User: Which surface of the target, a PTS sugar transporter subunit IIA from Pseudomonadota, does this minibinder cover?
Target: MNLISQILDPVRIRVDVAASARDGLFAAIGELCERDSGLAARKLVDALNQREKLGSTGLGMGIAIPHQRIKGLKEPLGAFLRTASPIPFDAPDGLPVSLFFVMLAPEQANETHLRLLAELAQMFSDKGFRDTLLSAPDSAAIAAAFQNWSLHAASERSSAV
Starting binder: MLTEEEKKELAKAAYKLMKELYKEFKKRGDGNERLVQNMFRIFKNWLKDFGIDFDFDELFKAQ

Predicted structure:
């Protein structure tokens, strides 16, 4: 099982989210992550807004990875949202964003967080994977796409040393 | 707050991961360079939040 799948519980995957702007998207993230984080949704939203002030977390190609260190969070917590329509997110390529991988981290830095970010980069640089996420019919298909990626990609590329 | 030793170890791990990620993206050749650069910017900003000013330019110059 890849690292991303270990932090991405299917109950935190949503498709066709009706957000039309960043504020609505962050509110949806807060409600989605509140129970498992043990922290108030407003606290999660405020933390994400603070991070976004430093510059957009958009990657381009309709993808963003909202992320932040959260005081009081015990373990890394992932979530995935696909909006019904792409929304403005100040992405560096000027395109609106519809695919959001959220990564909330404990306040203390560690190598595991870097490995999670690196795995996300590998996944999202894969055009076939991006197309699969865009066309997935439901959250179960999204979960399967994340889970299946590690088995296929790691064994085929053998780029690990 | 990280100690200076913890910062050095985190920076070393980041360099190793980014170097391997960059090599993989160069092999693929599917137009991912801009996305990779944006990912590196995100990594740099995350490390900077811990007081680590990591220089990713070495990855691009070592070609």
């Amino acid at each position: 099982m890849n690292l991303i799948s270990q932090i991405l519980d299917p109950v935190r995957i949503r498709v066709d989210v009706a957000a039309s702007a960043r504020d609505g998207l962050f509110a949806a993230i807060g409600e989605l992550c509140e129970r498992d984080s043990g922290l108030a949704a407003r606290k999660l939203v405020d933390a994400l807004n603070q991070r976004e002030k430093l510059g957009s977390t958009g990657l381009g190609m309709g993808i963003a990875i909202p992320h932040q260190r959260i005081k009081g969070l015990k373990e890394p917590l992932g979530a995935f949202l696909r909006t019904a329509s792409p929304i403005p997110f100040d992405a560096p390529d000027g395109l609106p964003v519809s695919l959001f991988f959220v990564m909330l981290a404990p306040e203390q830095a560690n190598e595991t967080h870097l490995r999670l970010l690196a795995e996300l980069a590998q996944m999202f640089s894969d055009k076939g994977f991006r197309d699969t996420l865009l066309s997935a019919p439901d959250s179960a298909a999204i979960a399967a796409a994340f889970q299946n990626w590690s088995l296929h990609a790691a064994s085929e590329r053998s780029s690990a040393v | 707050m990280l100690t200076e030793e913890e910062k050095k170890e985190l920076a070393k791990a980041a360099y190793k991961l980014m170097k391997e990620l960059y090599k993989e993206f160069k092999k693929r050749g599917d137009g991912n360079e801009r996305l990779v650069q944006n990912m590196f910017r995100i990594f740099k900003n995350w490390l900077k939040d811990f007081g680590i000013d990591f220089d990713f330019d070495e990855l691009f110059k070592a070609q």

Expert: Two binder helices lie across the target's helical stretch around Leu114 to Ser125, the loop carrying Leu59 and Met61, and the strand bearing His67 and Arg69. All structures and binding effects here come from computation, not experiment.

User: Substitutions are in the binder, and the contact partners I name are the target's. Leu35, in the second helix, packs against Leu59, Met61, Phe124 and Ser125. What does leucine 35 to glutamine do?

Expert: Computed binding goes down sharply, and no reliable pose emerges. A polar amide probably suits this greasy patch poorly.

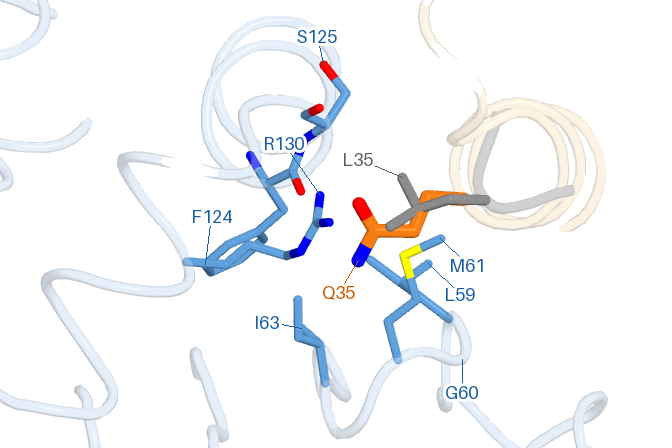
Leucine 35 to glutamine, overlaid on the parent's pose near target Leu59, Met61 and Phe124, with the old side chain gray, the new orange and target residues blue. Only one of the repeated predictions is pictured each time, with dashes for its possible hydrogen bonds; the text goes by what most predictions agree on, which may be fewer bonds.

User: Consider leucine 17 to methionine, arginine 28 to methionine, asparagine 38 to tyrosine and aspartate 49 to tyrosine. Leu17 contacts Leu114 and Arg115, Arg28 hydrogen-bonds to Ser125, Asn38 bonds to Leu59's backbone, and Asp49 pairs with Arg69.

Expert: This variant is predicted to destabilize the complex severely, leaving its placement uncertain. Losing polar anchors may contribute, but no substitution can be singled out.

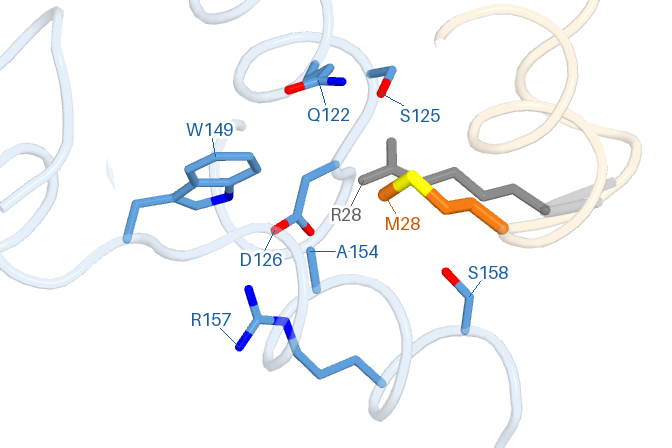
Arginine 28 to methionine, near target Gln122, Ser125 and Asp126.

User: What about leucine 35 to phenylalanine, at the patch formed by Leu59, Met61, Phe124 and Ser125?

Expert: Computed binding is essentially unchanged, so the parent stays. The ring keeps the same partners, suggesting that hydrophobic character matters more here than exact shape.

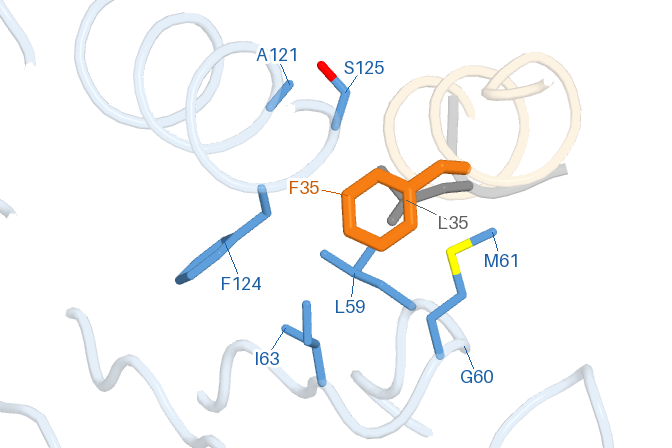
Leucine 35 to phenylalanine, near target Leu59, Met61 and Phe124.

User: Take arginine 28 to methionine, leucine 35 to glutamine, arginine 41 to glutamine and aspartate 49 to serine. The original residues meet Ser125, the Leu59 patch, the fringe of Ser56 and Gly58, and Arg69, respectively.

Expert: The combination is computed to be unfavorable, with no dependable pose. Binder Gln35 is a plausible culprit, given its effect alone, though why this drop is smaller is unclear.

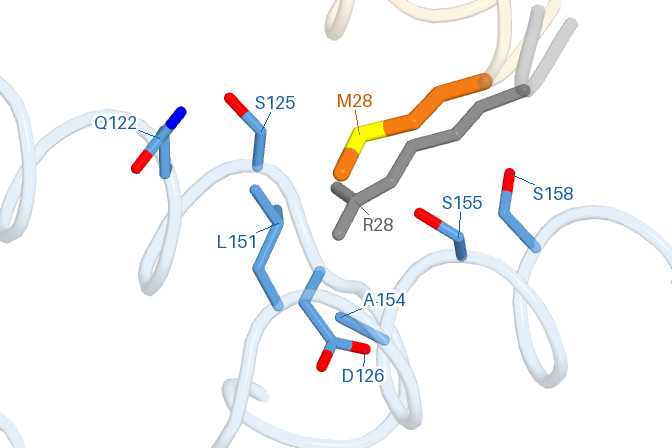
Arginine 28 to methionine, near target Ser125, Asp126 and Ser158.

User: Phe50 rests against Arg69 and Ala109. How does phenylalanine 50 to lysine fare?

Expert: It is expected to reduce affinity. Its new contacts are uncertain, but a positive charge beside target Arg69 could be repelled.

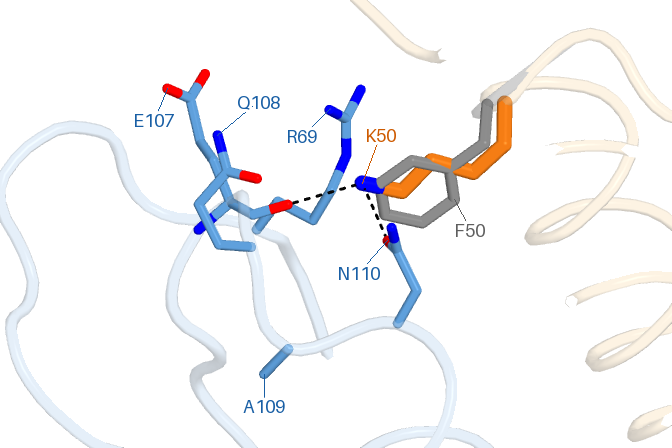
Phenylalanine 50 to lysine, near target Arg69 and Ala109.

User: And leucine 21 to glutamine, glutamate 24 to aspartate and methionine 39 to tyrosine? Leu21 contacts Ala118 and Gln122, Glu24 grazes Gln122, and Met39 nestles among Leu59, Ile65, Leu117 and Ala121.

Expert: That variant is inferior by the score and cannot be placed with confidence. Tyrosine may crowd the hydrophobic pocket, although the other substitutions could also be responsible.

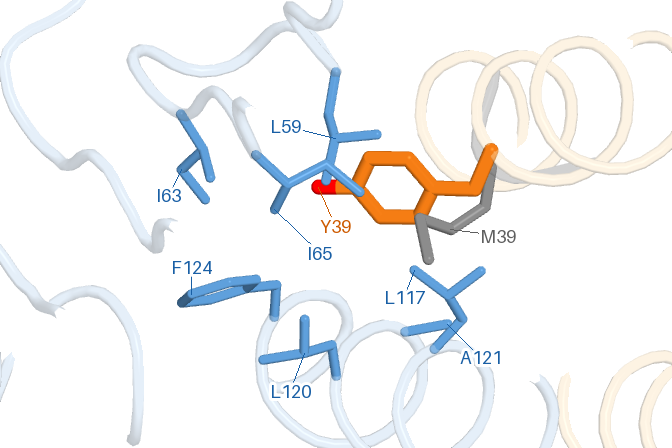
Methionine 39 to tyrosine, overlaid on the parent's pose near target Leu59, Ile65 and Leu117.

User: Suppose we combine lysine 27 to glycine, aspartate 30 to serine, methionine 39 to leucine and phenylalanine 50 to lysine. Lys27 has no lasting partner, Asp30 brushes Ser125, Met39 occupies the Ile65 pocket, and Phe50 meets Arg69.

Expert: Computed binding goes down, again without a trustworthy pose. Binder Lys50 is unfavorable alone, so this says little about the rest.

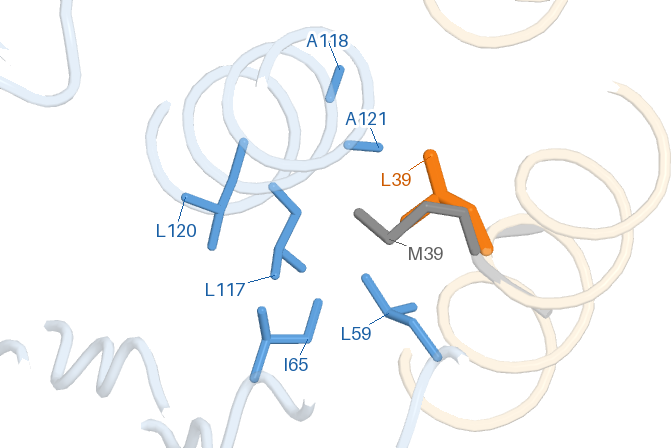
Methionine 39 to leucine, near target Leu59, Ile65 and Leu117.

User: Ala13, in the first helix, touches Glu111. What happens with alanine 13 to leucine?

Expert: It is predicted to stabilize the complex and becomes the parent. Leucine keeps target Glu111 and reaches Leu114, probably filling space that alanine leaves empty. The gain comes despite binder Asp49 losing its salt bridge to target Arg69.

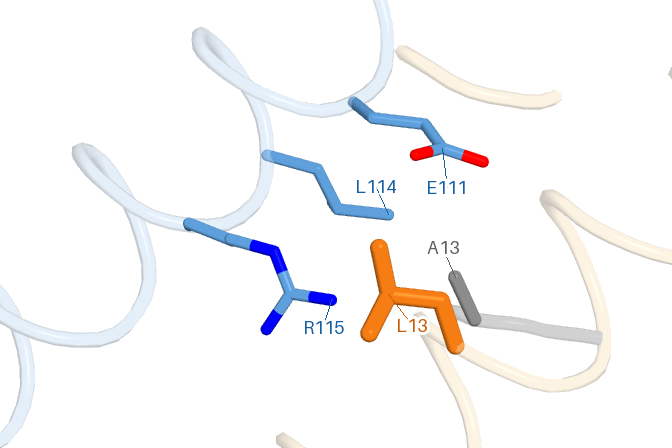
Alanine 13 to leucine, near target Glu111, Leu114 and Arg115.

User: In this parent, Leu21 lies against Ala121 and Gln122. Does leucine 21 to threonine matter?

Expert: It is computed to be neutral and is not kept. Threonine retains both partners, so a large hydrophobic side chain seems unnecessary here.

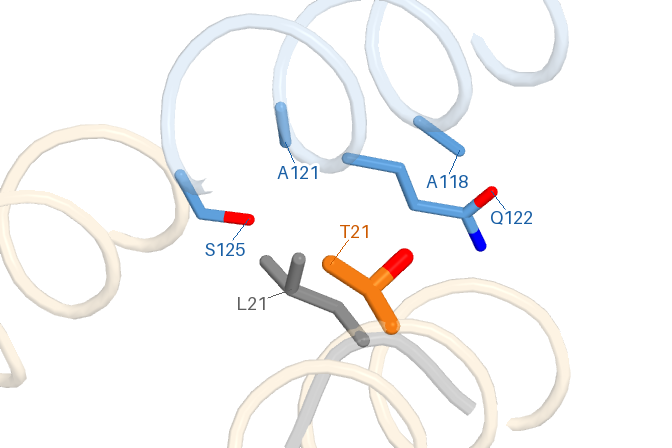
Leucine 21 to threonine, near target Ala121 and Gln122.

User: Glu24 now contacts Gln122 and Leu151 and hydrogen-bonds to Ser155. How about glutamate 24 to asparagine?

Expert: This is expected to enhance affinity and is carried forward. Asparagine keeps the packing but bonds to target Gln122 instead of Ser155. The shorter, neutral amide may make a better partner for that glutamine.

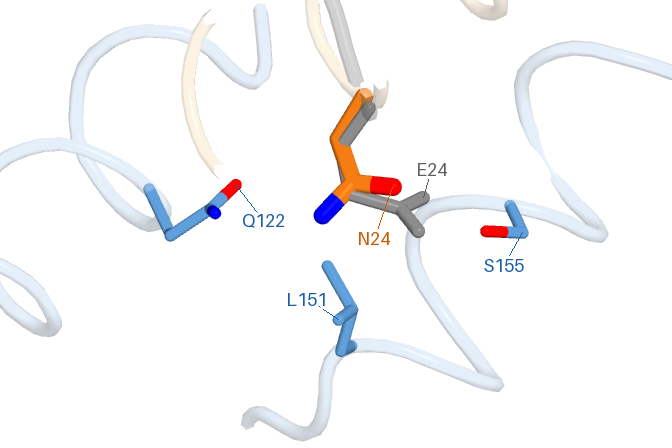
Glutamate 24 to asparagine, near target Gln122, Leu151 and Ser155.

User: Leu17 spans Leu114, Arg115 and Ala118. What follows from leucine 17 to valine?

Expert: Computed binding falls steeply. Of those target residues, valine keeps only Ala118, apparently being too short to bridge them.

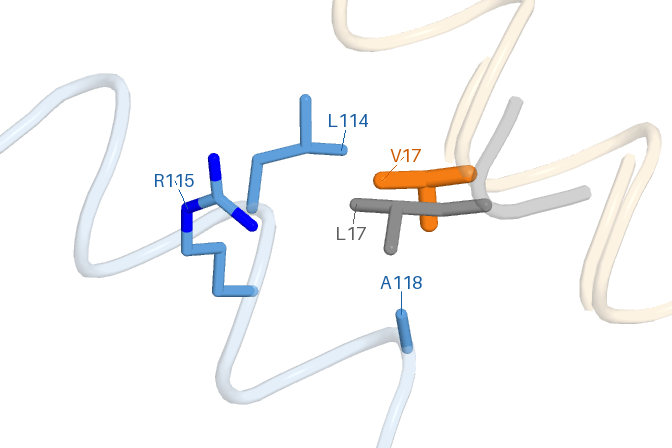
Leucine 17 to valine, near target Leu114, Arg115 and Ala118.

User: Consider leucine 21 to histidine, arginine 28 to asparagine, aspartate 30 to serine and tryptophan 46 to aspartate. Leu21 contacts Ala121 and Gln122, Arg28 bonds to Ser125, Asp30 skims Lys127 and Arg130, and Trp46 lies against His67, Arg69, His113 and Leu114.

Expert: The set is computed to be favorable and forms the new parent. Binder Asp46 makes a salt bridge with target Arg51 and a hydrogen bond to His67, while binder His21 adds a bond to target Gln122. The binder's Asn28 only grazes target Ser158, and its Ser30 has no stable partner. The new polar pairings plausibly outweigh the lost packing, but none is tested alone.

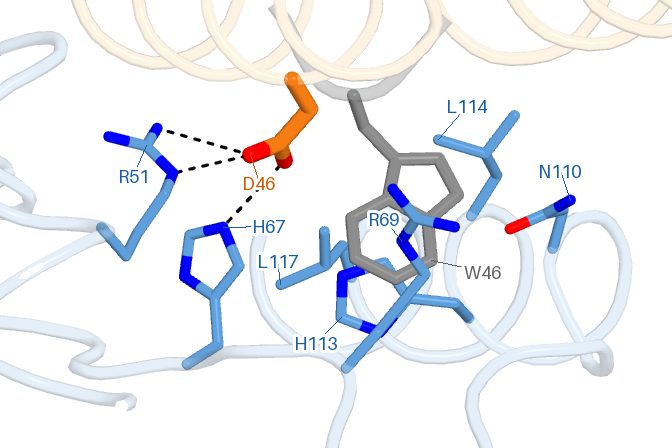
Tryptophan 46 to aspartate, near target Arg51, His67 and Arg69.

User: What of phenylalanine 25 to tyrosine, phenylalanine 50 to leucine and phenylalanine 54 to isoleucine? Only Phe50 steadily contacts the target here, at Arg69, Asn110 and Leu114.

Expert: This variant is superior by the score, and all three substitutions are kept. Binder Leu50 retains only target Arg69, and the other two stay off the interface, so the contacts do not explain the gain.

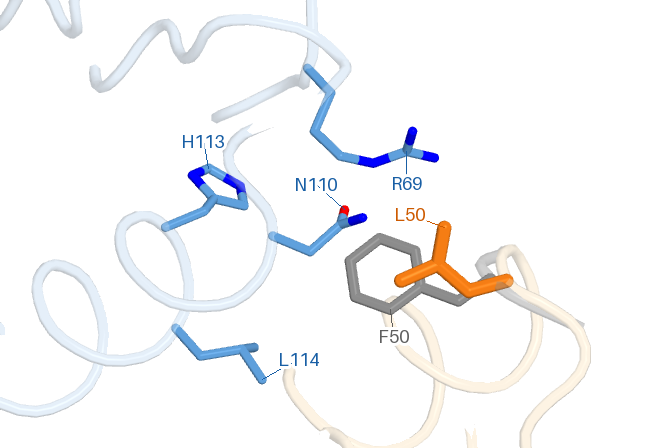
Phenylalanine 50 to leucine, near target Arg69, Asn110 and Leu114.

User: Leu17 still touches Leu114, Arg115 and Ala118. How does leucine 17 to valine behave in this parent?

Expert: It is expected to reduce affinity greatly here too. Valine holds only target Arg115, and binder His21 loses its bond to target Gln122. Leucine's reach seems to help seat the first helix.

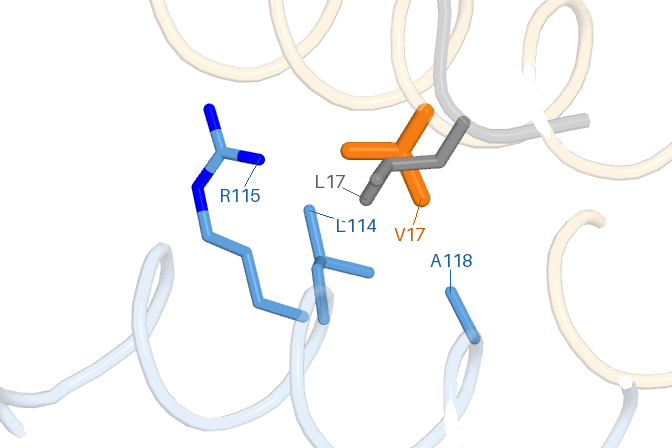
Leucine 17 to valine, beside target Leu114, Arg115 and Ala118.

User: Take leucine 2 to isoleucine, leucine 10 to arginine, lysine 27 to phenylalanine and leucine 50 to proline. Leu2 brushes Asn110, Leu10 contacts Asn110 and Glu111, Lys27 grazes Ser155, and Leu50 meets Arg69.

Expert: Together they are computed to be strongly unfavorable. Binder Arg10 bonds to target Asn110 but approaches the like-charged Arg69, binder Pro50 loses its contact, and both the binder's His21 and Asn24 stop bonding to target Gln122. Repulsion and a helix distorted by proline are possible causes, and cannot be separated.

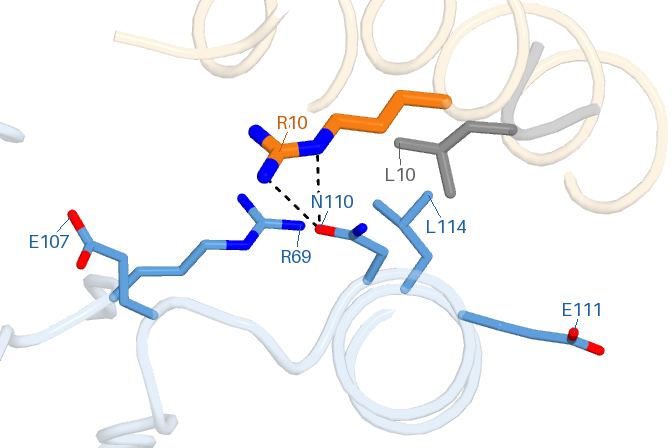
Leucine 10 to arginine, near target Arg69, Asn110 and Glu111.

User: And leucine 10 to asparagine, glutamate 20 to lysine and isoleucine 42 to leucine? Leu10 contacts Asn110 and Glu111, Glu20 skims Gln122, and Ile42 sits against Thr57, Leu59 and Ile65, with a backbone bond to Arg51.

Expert: They are predicted to destabilize the complex markedly. Binder Asn10 and Lys20 make only glancing contact, binder Leu42 keeps just target Thr57, and the salt bridge from binder Asp49 to target Arg69 disappears. Looser packing probably contributes, though the blame cannot be divided.

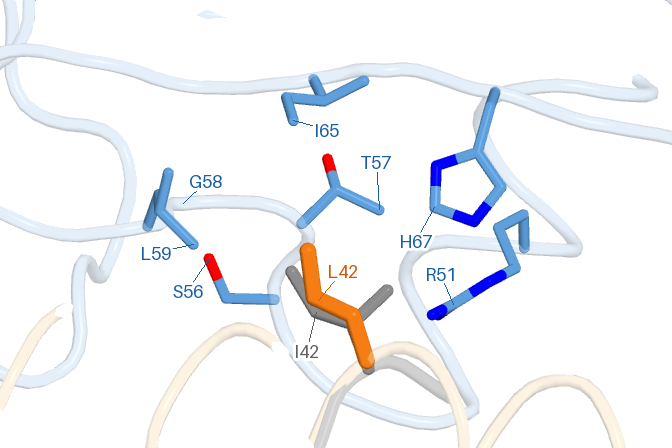
Isoleucine 42 to leucine, near target Thr57, Leu59 and Ile65.

User: Which design comes out best overall?

Expert: The current parent, carrying Leu13, His21, Asn24, Tyr25, Asn28, Ser30, Asp46, Leu50 and Ile54. Its computed binding is far above the start's, with a confidently modelled interface.
Final binder: MLTEEEKKELAKLAYKLMKEHYKNYKKNGSGNERLVQNMFRIFKNDLKDLGIDIDFDELFKAQ

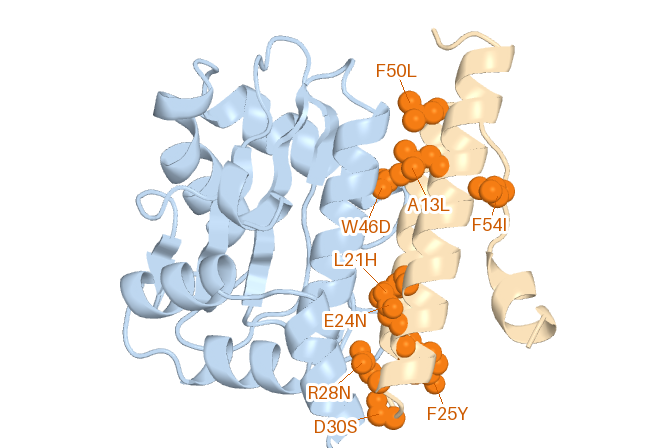
The final complex, with the target pale blue, the binder pale orange and side chains that differ from the start as orange spheres.

User: So what does this target want from a binder?

Expert: The predictions favor a hydrophobic core with polar partners around it. On the binder's first helix, that means leucines at 13 and 17 against the target's Glu111 to Ala118 stretch, and a neutral amide at 24 for target Gln122. On the second, they favor leucine or phenylalanine at 35, beside target Leu59 and Met61.

Other features of the best model lack individual tests. Binder Leu10, Met39, Ile42 and Phe43 complete the core, binder His21 bonds to target Gln122, and binder Asn38, Arg41 and Asn45 bond to the target's backbone between Leu54 and Leu59. Binder Asp46 and Asp49 pair with target Arg51 and Arg69.

The predictions argue against shortening binder position 17 to valine, putting polar glutamine at 35, or placing lysine at 50, where it would probably face the target's Arg69.